Target, a CRM domain-containing protein from an Opitutae bacterium: MIPSTGKERRTLKSMAKVRTVDIKIGKKGLTENAIKEIKIVLERDKMIKVAFSQEKIKRAELVKTLEDSLNSTLIELVGKTATFVI

Starting binder, a nanobody: QVQLVESGGGLVQAGGSLRLSCAASGFTSEVWRMEWYRQAPGKEREGVASIKAGGHGTRYADSVKGRFTISRDNAKNTVYLQMNSLKPEDTAVYYCNVVEVTEEGRLEDYWGQGTQVTVSA

The two are predicted to dock like this:
């Protein structure tokens, strides 16, 4: 999904700002179980906030992988958290 | 300083084609994705197509799938929108949007000034 308007983008960013972290990706990275759980939350809520324990370079790789594999859109990246929408 | 230069708009008959370009420069950090949006008179600006920084991971609005193709020339840091089989409802100002991950690790948006596409019946 492409966010469809500038107003919608601002609304989604505001929602992301107040959303609590749904799942934390630990040392094992993006396990099959983690991806399954992420998909469940994303399909249910149309938004998911994920926290990463990894450092910047590895974290960026995981964020790209999630955005692609979930067919989702990254809308917020703050510290070690990323928020995706569909 | 960040600069986005759009070109390729114009007047075309229905069924025709146009190729839009957006040359991006002045970024100091990673370009995460590049997108095309459009805004028709009296309507909200809507997303049209998106491409990730590596040139893969394309997405399209349902209304343009199969007719429009987004692509990127990494060497020129330029994104293109090939628009085929144009319809009067594609008439709009088309905007380039570039999403950067800043050195501080945040997403920042940059917008072009827009290029007019007019499709006559």
């Amino acid at each position: 999904m492409i966010p469809s308007t500038g107003k919608e983008r601002r609304t989604l960013k505001s929602m992301a700002k107040v959303r609590t972290v749904d799942i934390k990706i630990g040392k094992k990275g993006l396990t099959e179980n983690a991806i399954k759980e992420i998909k469940i939350v994303l399909e249910r809520d149309k938004m998911i906030k994920v926290a990463f324990s990894q450092e910047k370079i590895k974290r960026a790789e995981l964020v790209k992988t999630l955005e692609d594999s979930l067919n989702s859109t990254l809308i917020e990246l703050v510290g070690k958290t990323a928020t995706f929408v569909i | 300083q960040v600069q986005l230069v759009e070109s390729g708009g114009g007047l075309v008959q229905a069924g025709g084609s146009l190729r839009l370009s957006c040359a991006a420069s002045g970024f100091t950090s990673e370009v995460w994705r590049m997108e095309w949006y459009r805004q028709a008179p009296g309507k909200e600006r809507e997303g049209v197509a998106s491409i990730k920084a590596g040139g893969h991971g394309t997405r399209y609005a349902d209304s343009v799938k199969g007719r429009f193709t987004i692509s990127r020339d990494n060497a020129k840091n330029t994104v293109y929108l090939q628009m085929n089989s144009l319809k009067p409802e594609d008439t709009a100002v088309y905007y380039c949007n570039v999403v950067e991950v800043t050195e501080e690790g945040r997403l920042e948006d940059y917008w072009g000034q827009g290029t007019q596409v007019t499709v006559s019946a």

The site on the target spans helical residues (R9, K56, A60, V63, K64, E67, D68, L70), strand residues T73 to L77, and loop residues (M1 to T5, N71, S72, I86). Numbering runs sequentially along each chain and follows no antibody scheme. The structures are modeled, so every effect on binding is a prediction, never a measurement.

Each candidate changes the binder and is compared with the baseline, the best design so far.

Problem. Are E30F in CDR1 and D109G in CDR3 predicted to impair binding?

Solution. Yes, severely. In the baseline, binder E30 forms a salt bridge with target K64, and binder D109 with target R9 and K13. Neither replacement is charged, and the candidate cannot be docked reliably. Losing these charge pairs is a plausible cause, though the two changes cannot be separated.

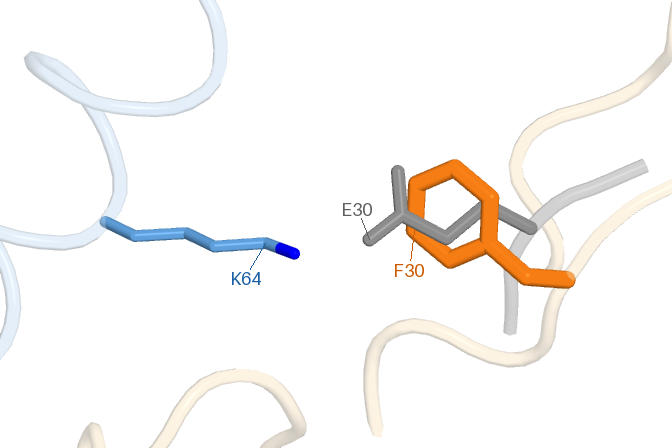
E30F, laid onto the baseline's pose near target K64, with the old side chain gray, the new one orange and target residues blue. Here and below, any dashes link polar atoms that lie close in one sampled model; the text follows the consensus of the predictions, so the two can differ.

Problem. I'm worried that S50L in CDR2 and L107N in CDR3 might wreck binding. Should I be?

Solution. Yes, binding is predicted to worsen. Binder S50 only grazes target I2, whereas binder L107 rests on target L74, I75 and E76. Polar asparagine probably suits that largely hydrophobic stretch poorly, but there is no dependable pose to check, and S50L may contribute.

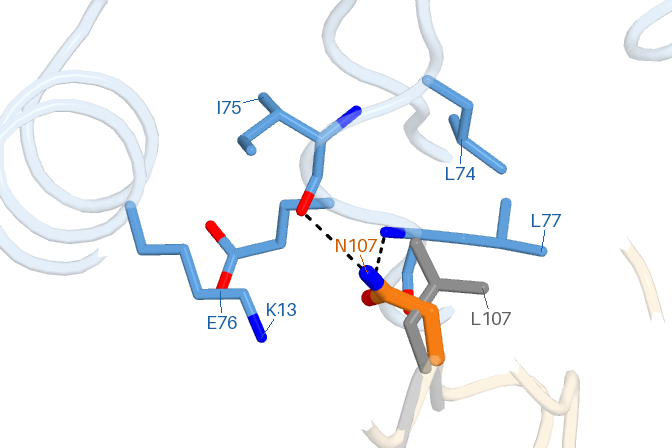
L107N beside target K13 and L74 to L77.

Problem. Say whether V99F in CDR3 hurts or helps predicted binding.

Solution. It helps greatly. Valine hardly reaches target R9, while phenylalanine packs against it, plausibly because an aromatic face suits arginine's flat, positive group. Binder R33 no longer sits close to the like charge of target R9, and binder K52 and L107 gain hydrogen bonds to the target's backbone. V99F enters the baseline.

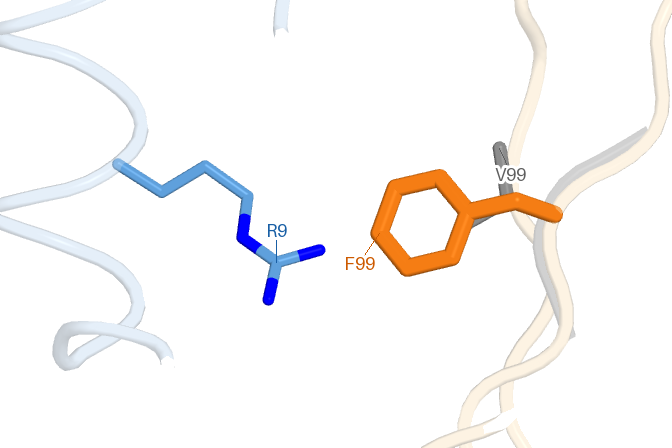
V99F beside target R9.

Problem. Would a candidate with K52F in CDR2 and L107Y in CDR3 be a stronger or weaker binder?

Solution. Much weaker, the prediction suggests. Binder K52 hydrogen-bonds to the backbone of target E67 and S72, which a phenylalanine side chain cannot do. Binder L107 nestles against target L74, I75 and L77, where tyrosine may be too bulky. No trustworthy pose emerges, so either explanation is tentative.

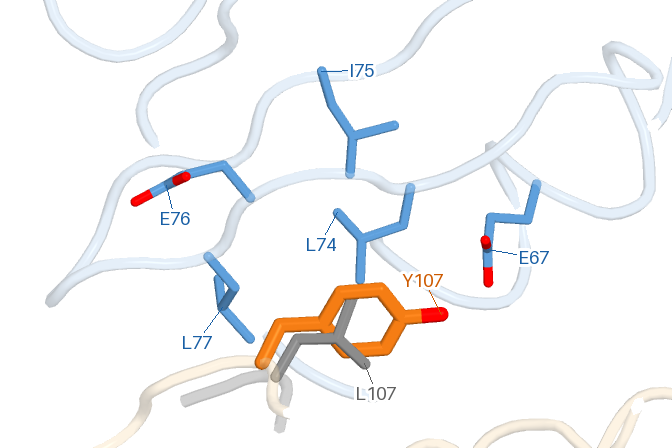
L107Y with target E67 and L74 to L77.

Problem. Do S50R and K52T, both in CDR2, favor binding or disfavor it?

Solution. They favor it in the model. Serine at 50 scarcely meets target P3, but arginine's long reach and multiple donors give hydrogen bonds to target N71, T73 and the backbone of N71 and S72. Threonine at 52 gives up lysine's backbone bonds, still rests on target E67 and hydrogen-bonds to target D68. The shorter residue may make room for arginine. Both changes join V99F in the baseline.

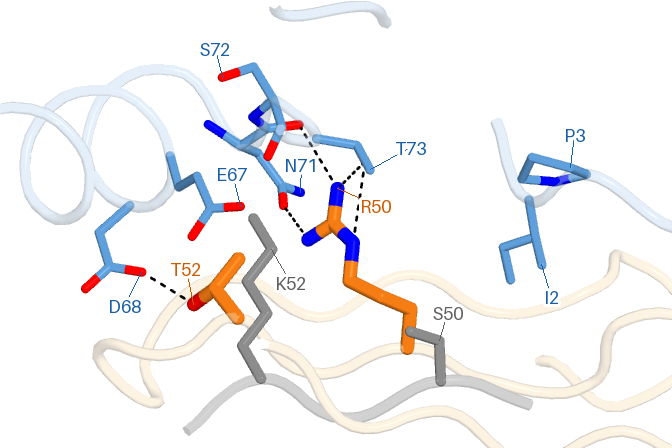
S50R and K52T among target E67, D68, N71, S72 and T73.

Problem. Do R50S in CDR2 and E103R in CDR3 give better predicted affinity than the baseline has?

Solution. No, poorer. Serine loses arginine's hydrogen bonds to target N71, S72 and T73 and merely brushes target I2, although binder R59 picks up bonds to the latter two polar residues. Binder position 103 also loses its backbone hydrogen bond to target K56. The lost arginine network is the likelier cause, but it is not isolated here.

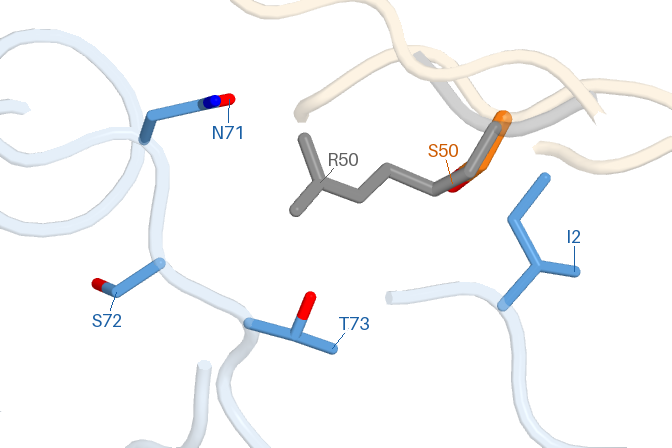
R50S near target I2, N71, S72 and T73.

Problem. Does pairing E30D in CDR1 with R50S impair binding?

Solution. Yes, the computed loss is large. Aspartate keeps the salt bridge to target K64. Serine settles against target I2, again surrendering the arginine's bonds, and binder T58 loses its backbone bond to target N71. The shorter acid may add strain by drawing CDR1 closer, though the contacts do not establish this.

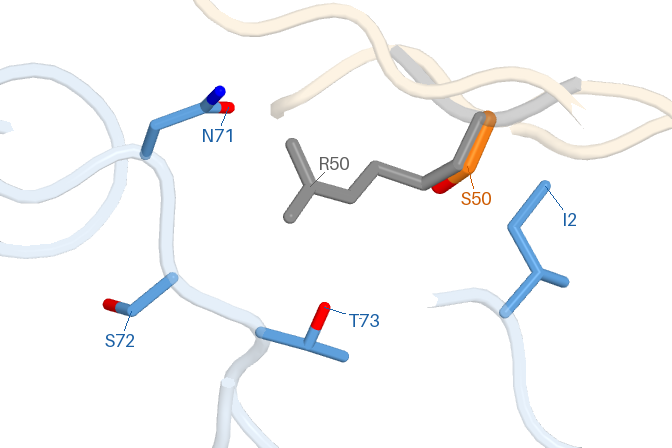
R50S with target I2 and N71 to T73.

Problem. Should I worry that G54D in CDR2 and V101T in CDR3 might spoil binding?

Solution. Yes, a steep decline is predicted. Binder G54 lies at the edge of target D68, so aspartate puts two negative charges together, and binder H56 loses its packing there. Threonine at 101 keeps valine's contact with target L77. Repulsion seems the main trouble, although extra polarity beside that leucine could also cost something.

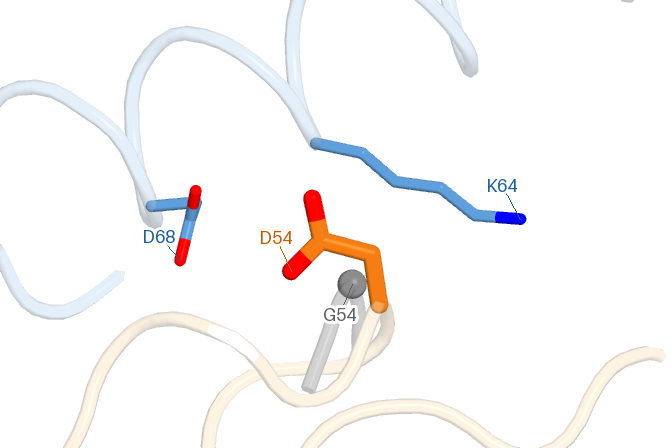
G54D near target K64 and D68.

Problem. Say whether T52R in CDR2 is expected to hurt or help binding.

Solution. It hurts badly. Threonine packs on target E67 and hydrogen-bonds to target D68. Arginine forms salt bridges with both and also leans on target K64, which looks attractive. However, binder R50 loses its bonds to target N71, and binder R33 leaves target T73. The larger side chain appears to disturb its neighbors by more than its new charge pairs repay.

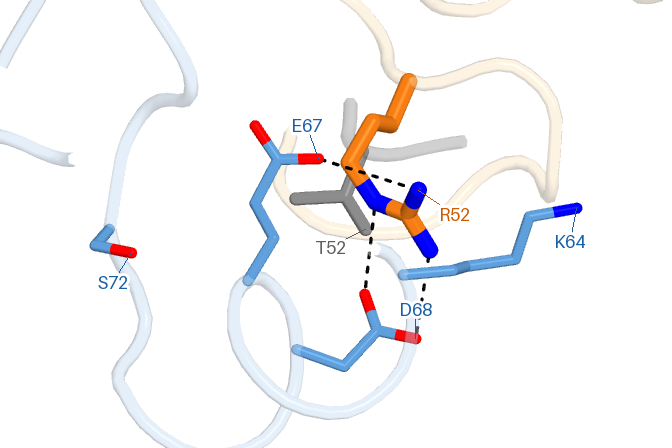
T52R among target K64, E67, D68 and S72.

Problem. Would T52N with G55A, both in CDR2, make a stronger or weaker candidate?

Solution. Far weaker, by prediction. Asparagine preserves the hydrogen bond to target D68 but not threonine's packing on target E67. Alanine at 55 loses glycine's faint touch on target D68. Binder R50 gains a salt bridge to target E67 while losing its bond to the backbone of target N71, suggesting an unhelpful rearrangement that either change could cause.

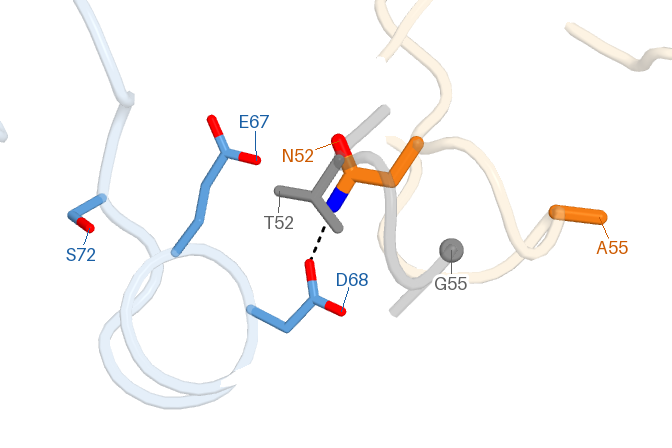
T52N and G55A near target E67, D68 and S72.

Problem. Do A53S in CDR2 and F99D in CDR3 favor or disfavor binding?

Solution. They strongly disfavor modeled binding. Serine loosens alanine's packing on target K64. Aspartate trades the ring's packing on target R9 for a salt bridge, but binder Y37 and N97 lose their hydrogen bonds to that arginine, and binder R33 is again close to its positive charge. An opposite charge seems a poor substitute for the ring, though A53S may share responsibility.

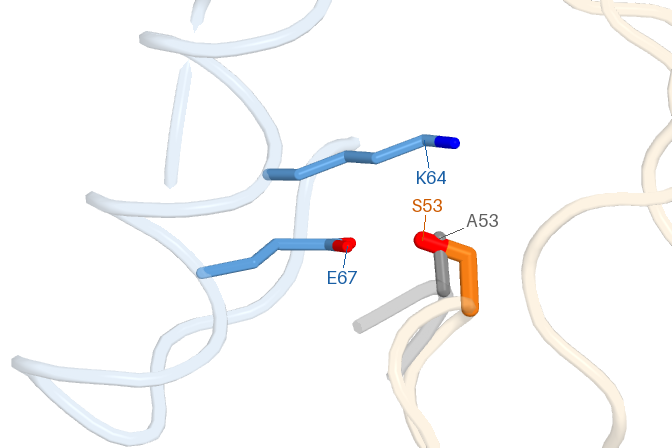
A53S beside target K64 and E67.

Problem. Do N97I and E103R, both in CDR3, give better affinity than the baseline has?

Solution. No, predicted affinity is about equal, and the baseline stays. Isoleucine drops asparagine's hydrogen bond to target R9, which therefore seems dispensable. Position 103 keeps its bond to target K56 this time. That bond uses the binder's backbone, which may explain why reversing the charge is tolerated.

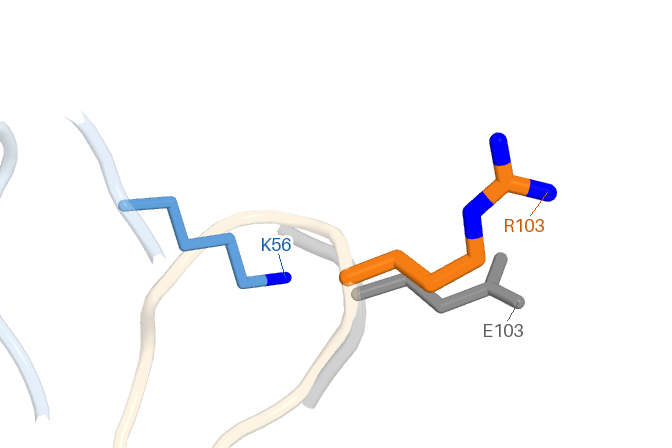
E103R beside target K56.

Problem. Does F99L in CDR3 impair binding?

Solution. Yes, it is predicted to do so heavily. Leucine makes no lasting target contact where phenylalanine packs on target R9. Binder N97 loses its bond to R9, binder R33 again lies near that like charge, and binder V101 leaves target L77. Since valine also fares poorly here, the ring appears to supply something that hydrophobicity alone does not.

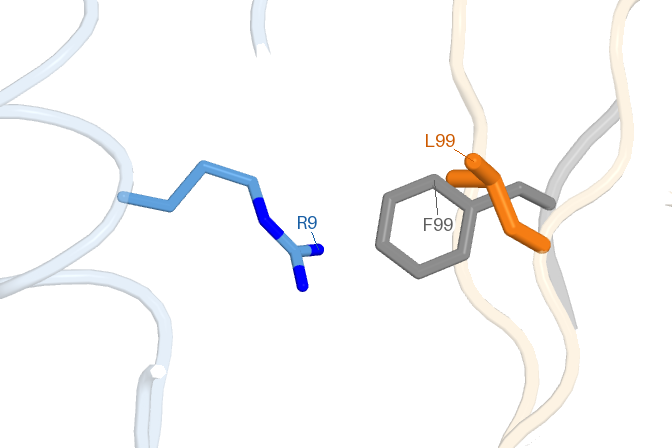
F99L beside target R9.

Problem. I'm concerned that N97D and T102R in CDR3 might damage binding. Should I be?

Solution. No, predicted binding is essentially unchanged, and neither change is kept. Aspartate turns the hydrogen bond to target R9 into a salt bridge, while arginine at 102 loses threonine's marginal contact with target K56. Binder E35 and D109 already pair with target R9, so another acid may add little.

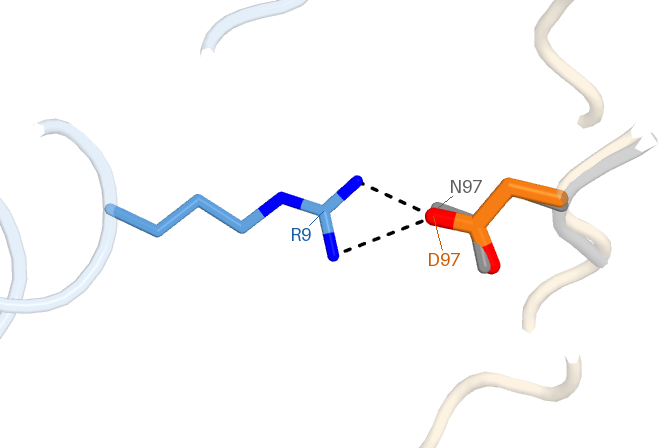
N97D beside target R9.

Problem. Say whether R50K in CDR2 hurts or helps binding.

Solution. It hurts, according to the model. Lysine keeps the positive charge and the hydrogen bond to target T73, but loses the bonds to target N71 and S72. This single change suggests that arginine's broad spread of donors matters beyond its charge.

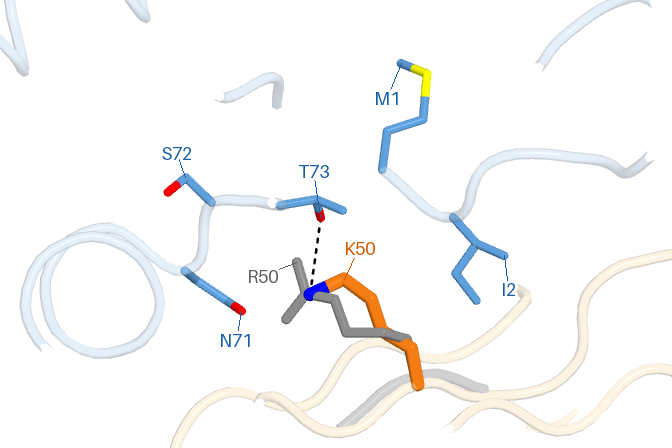
R50K near target M1, I2, N71, S72 and T73.

Problem. Would A53W with G54R in CDR2 make a stronger or weaker candidate?

Solution. Weaker is the prediction. Tryptophan packs on target K64, as alanine does. Arginine goes beyond glycine's slight contact, resting on target D68 and hydrogen-bonding to target T65. Binder W32 loses its packing on target E67. Added bulk or lost glycine flexibility may be responsible, but the contacts give no clear explanation.

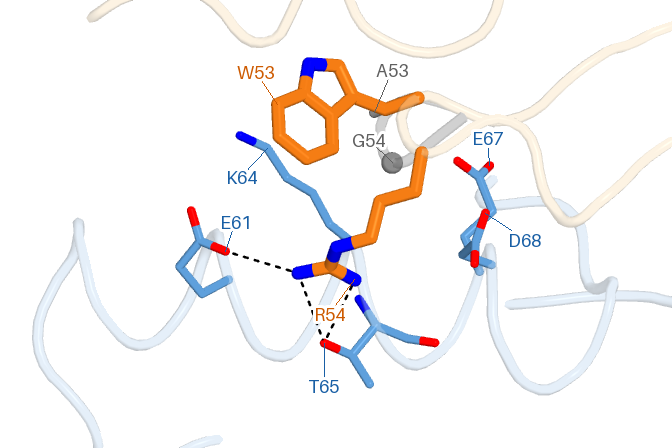
A53W and G54R near target K64, T65, E67 and D68.

Problem. Does T52N alone favor binding or disfavor it?

Solution. It disfavors predicted binding sharply, even without G55A. The hydrogen bond to target D68 survives, but packing on target E67 disappears. As with T52R, binder R33 leaves target T73 and binder R50 loses its bond to the backbone of target N71. Threonine's compact, branched shape seems to hold these neighbors in place.

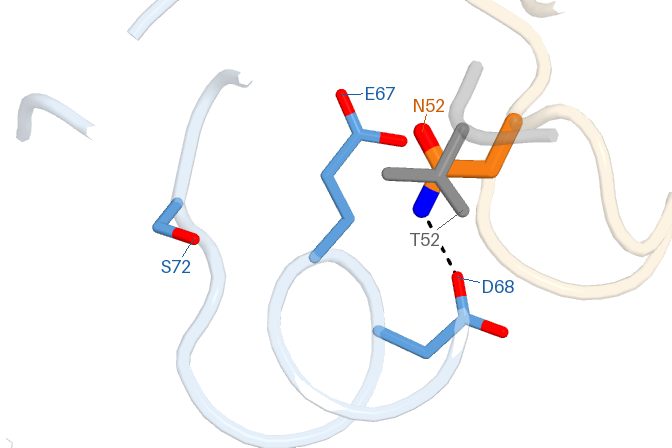
T52N near target E67, D68 and S72.

Problem. Does A53T in CDR2 give better affinity than the baseline has?

Solution. No, computed affinity is about the same, so alanine stays. Threonine retains the packing on target K64 and adds a hydrogen bond to target E67, while binder W32 stops packing on that glutamate. The gain and loss may cancel.

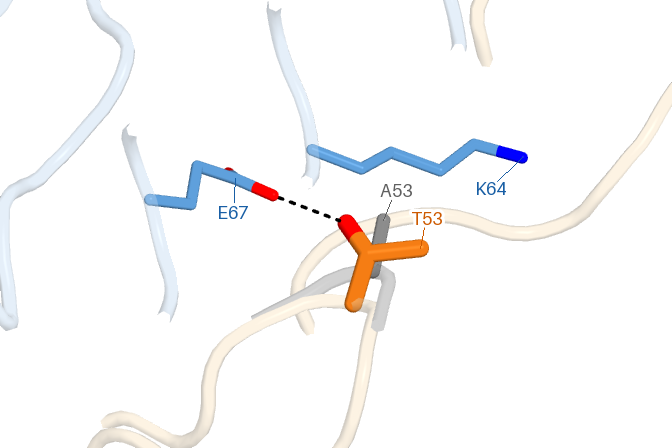
A53T beside target K64 and E67.

The best design carries S50R, K52T and V99F. Its modeled interface is confident, and it is predicted to bind far better than the starting nanobody.

Final sequence: QVQLVESGGGLVQAGGSLRLSCAASGFTSEVWRMEWYRQAPGKEREGVARITAGGHGTRYADSVKGRFTISRDNAKNTVYLQMNSLKPEDTAVYYCNVFEVTEEGRLEDYWGQGTQVTVSA

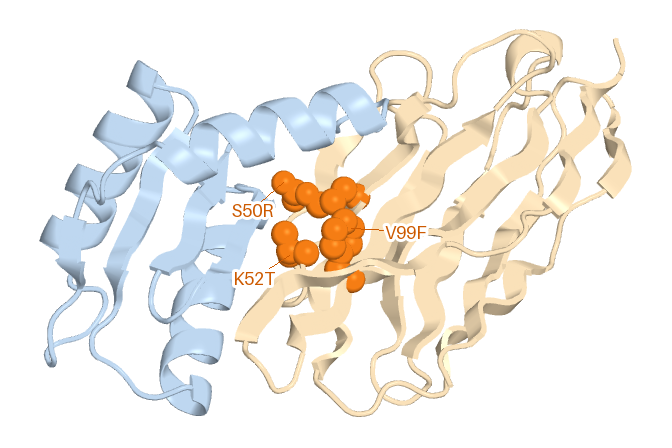
The final complex, with the target pale blue, the binder pale orange and the side chains that differ from the start as orange spheres.

For this target, the predictions favor an aromatic ring at binder position 99 against target R9, arginine at 50 bonding to target N71, S72 and T73, and compact threonine at 52 beside target E67 and D68. These positions have the clearest support from single changes.

Around them, the binder's W32 covers the target helix from A60 to E67, its R33 pairs with target E67, and its E35 and Y37 hold target R9, though none is varied here. Evidence from paired changes favors keeping the binder's acids E30 and D109 opposite target K64 and R9, its hydrophobic V101 and L107 on the target strand, and small residues at 53 to 55. Binder positions 97, 102 and 103 appear more tolerant.

The predictions argue against aliphatic or acidic replacements for the ring at 99, lysine or serine at 50, arginine or asparagine at 52, and an acid at 54 facing target D68. They also caution against prizing a new salt bridge when it comes at the expense of neighboring contacts.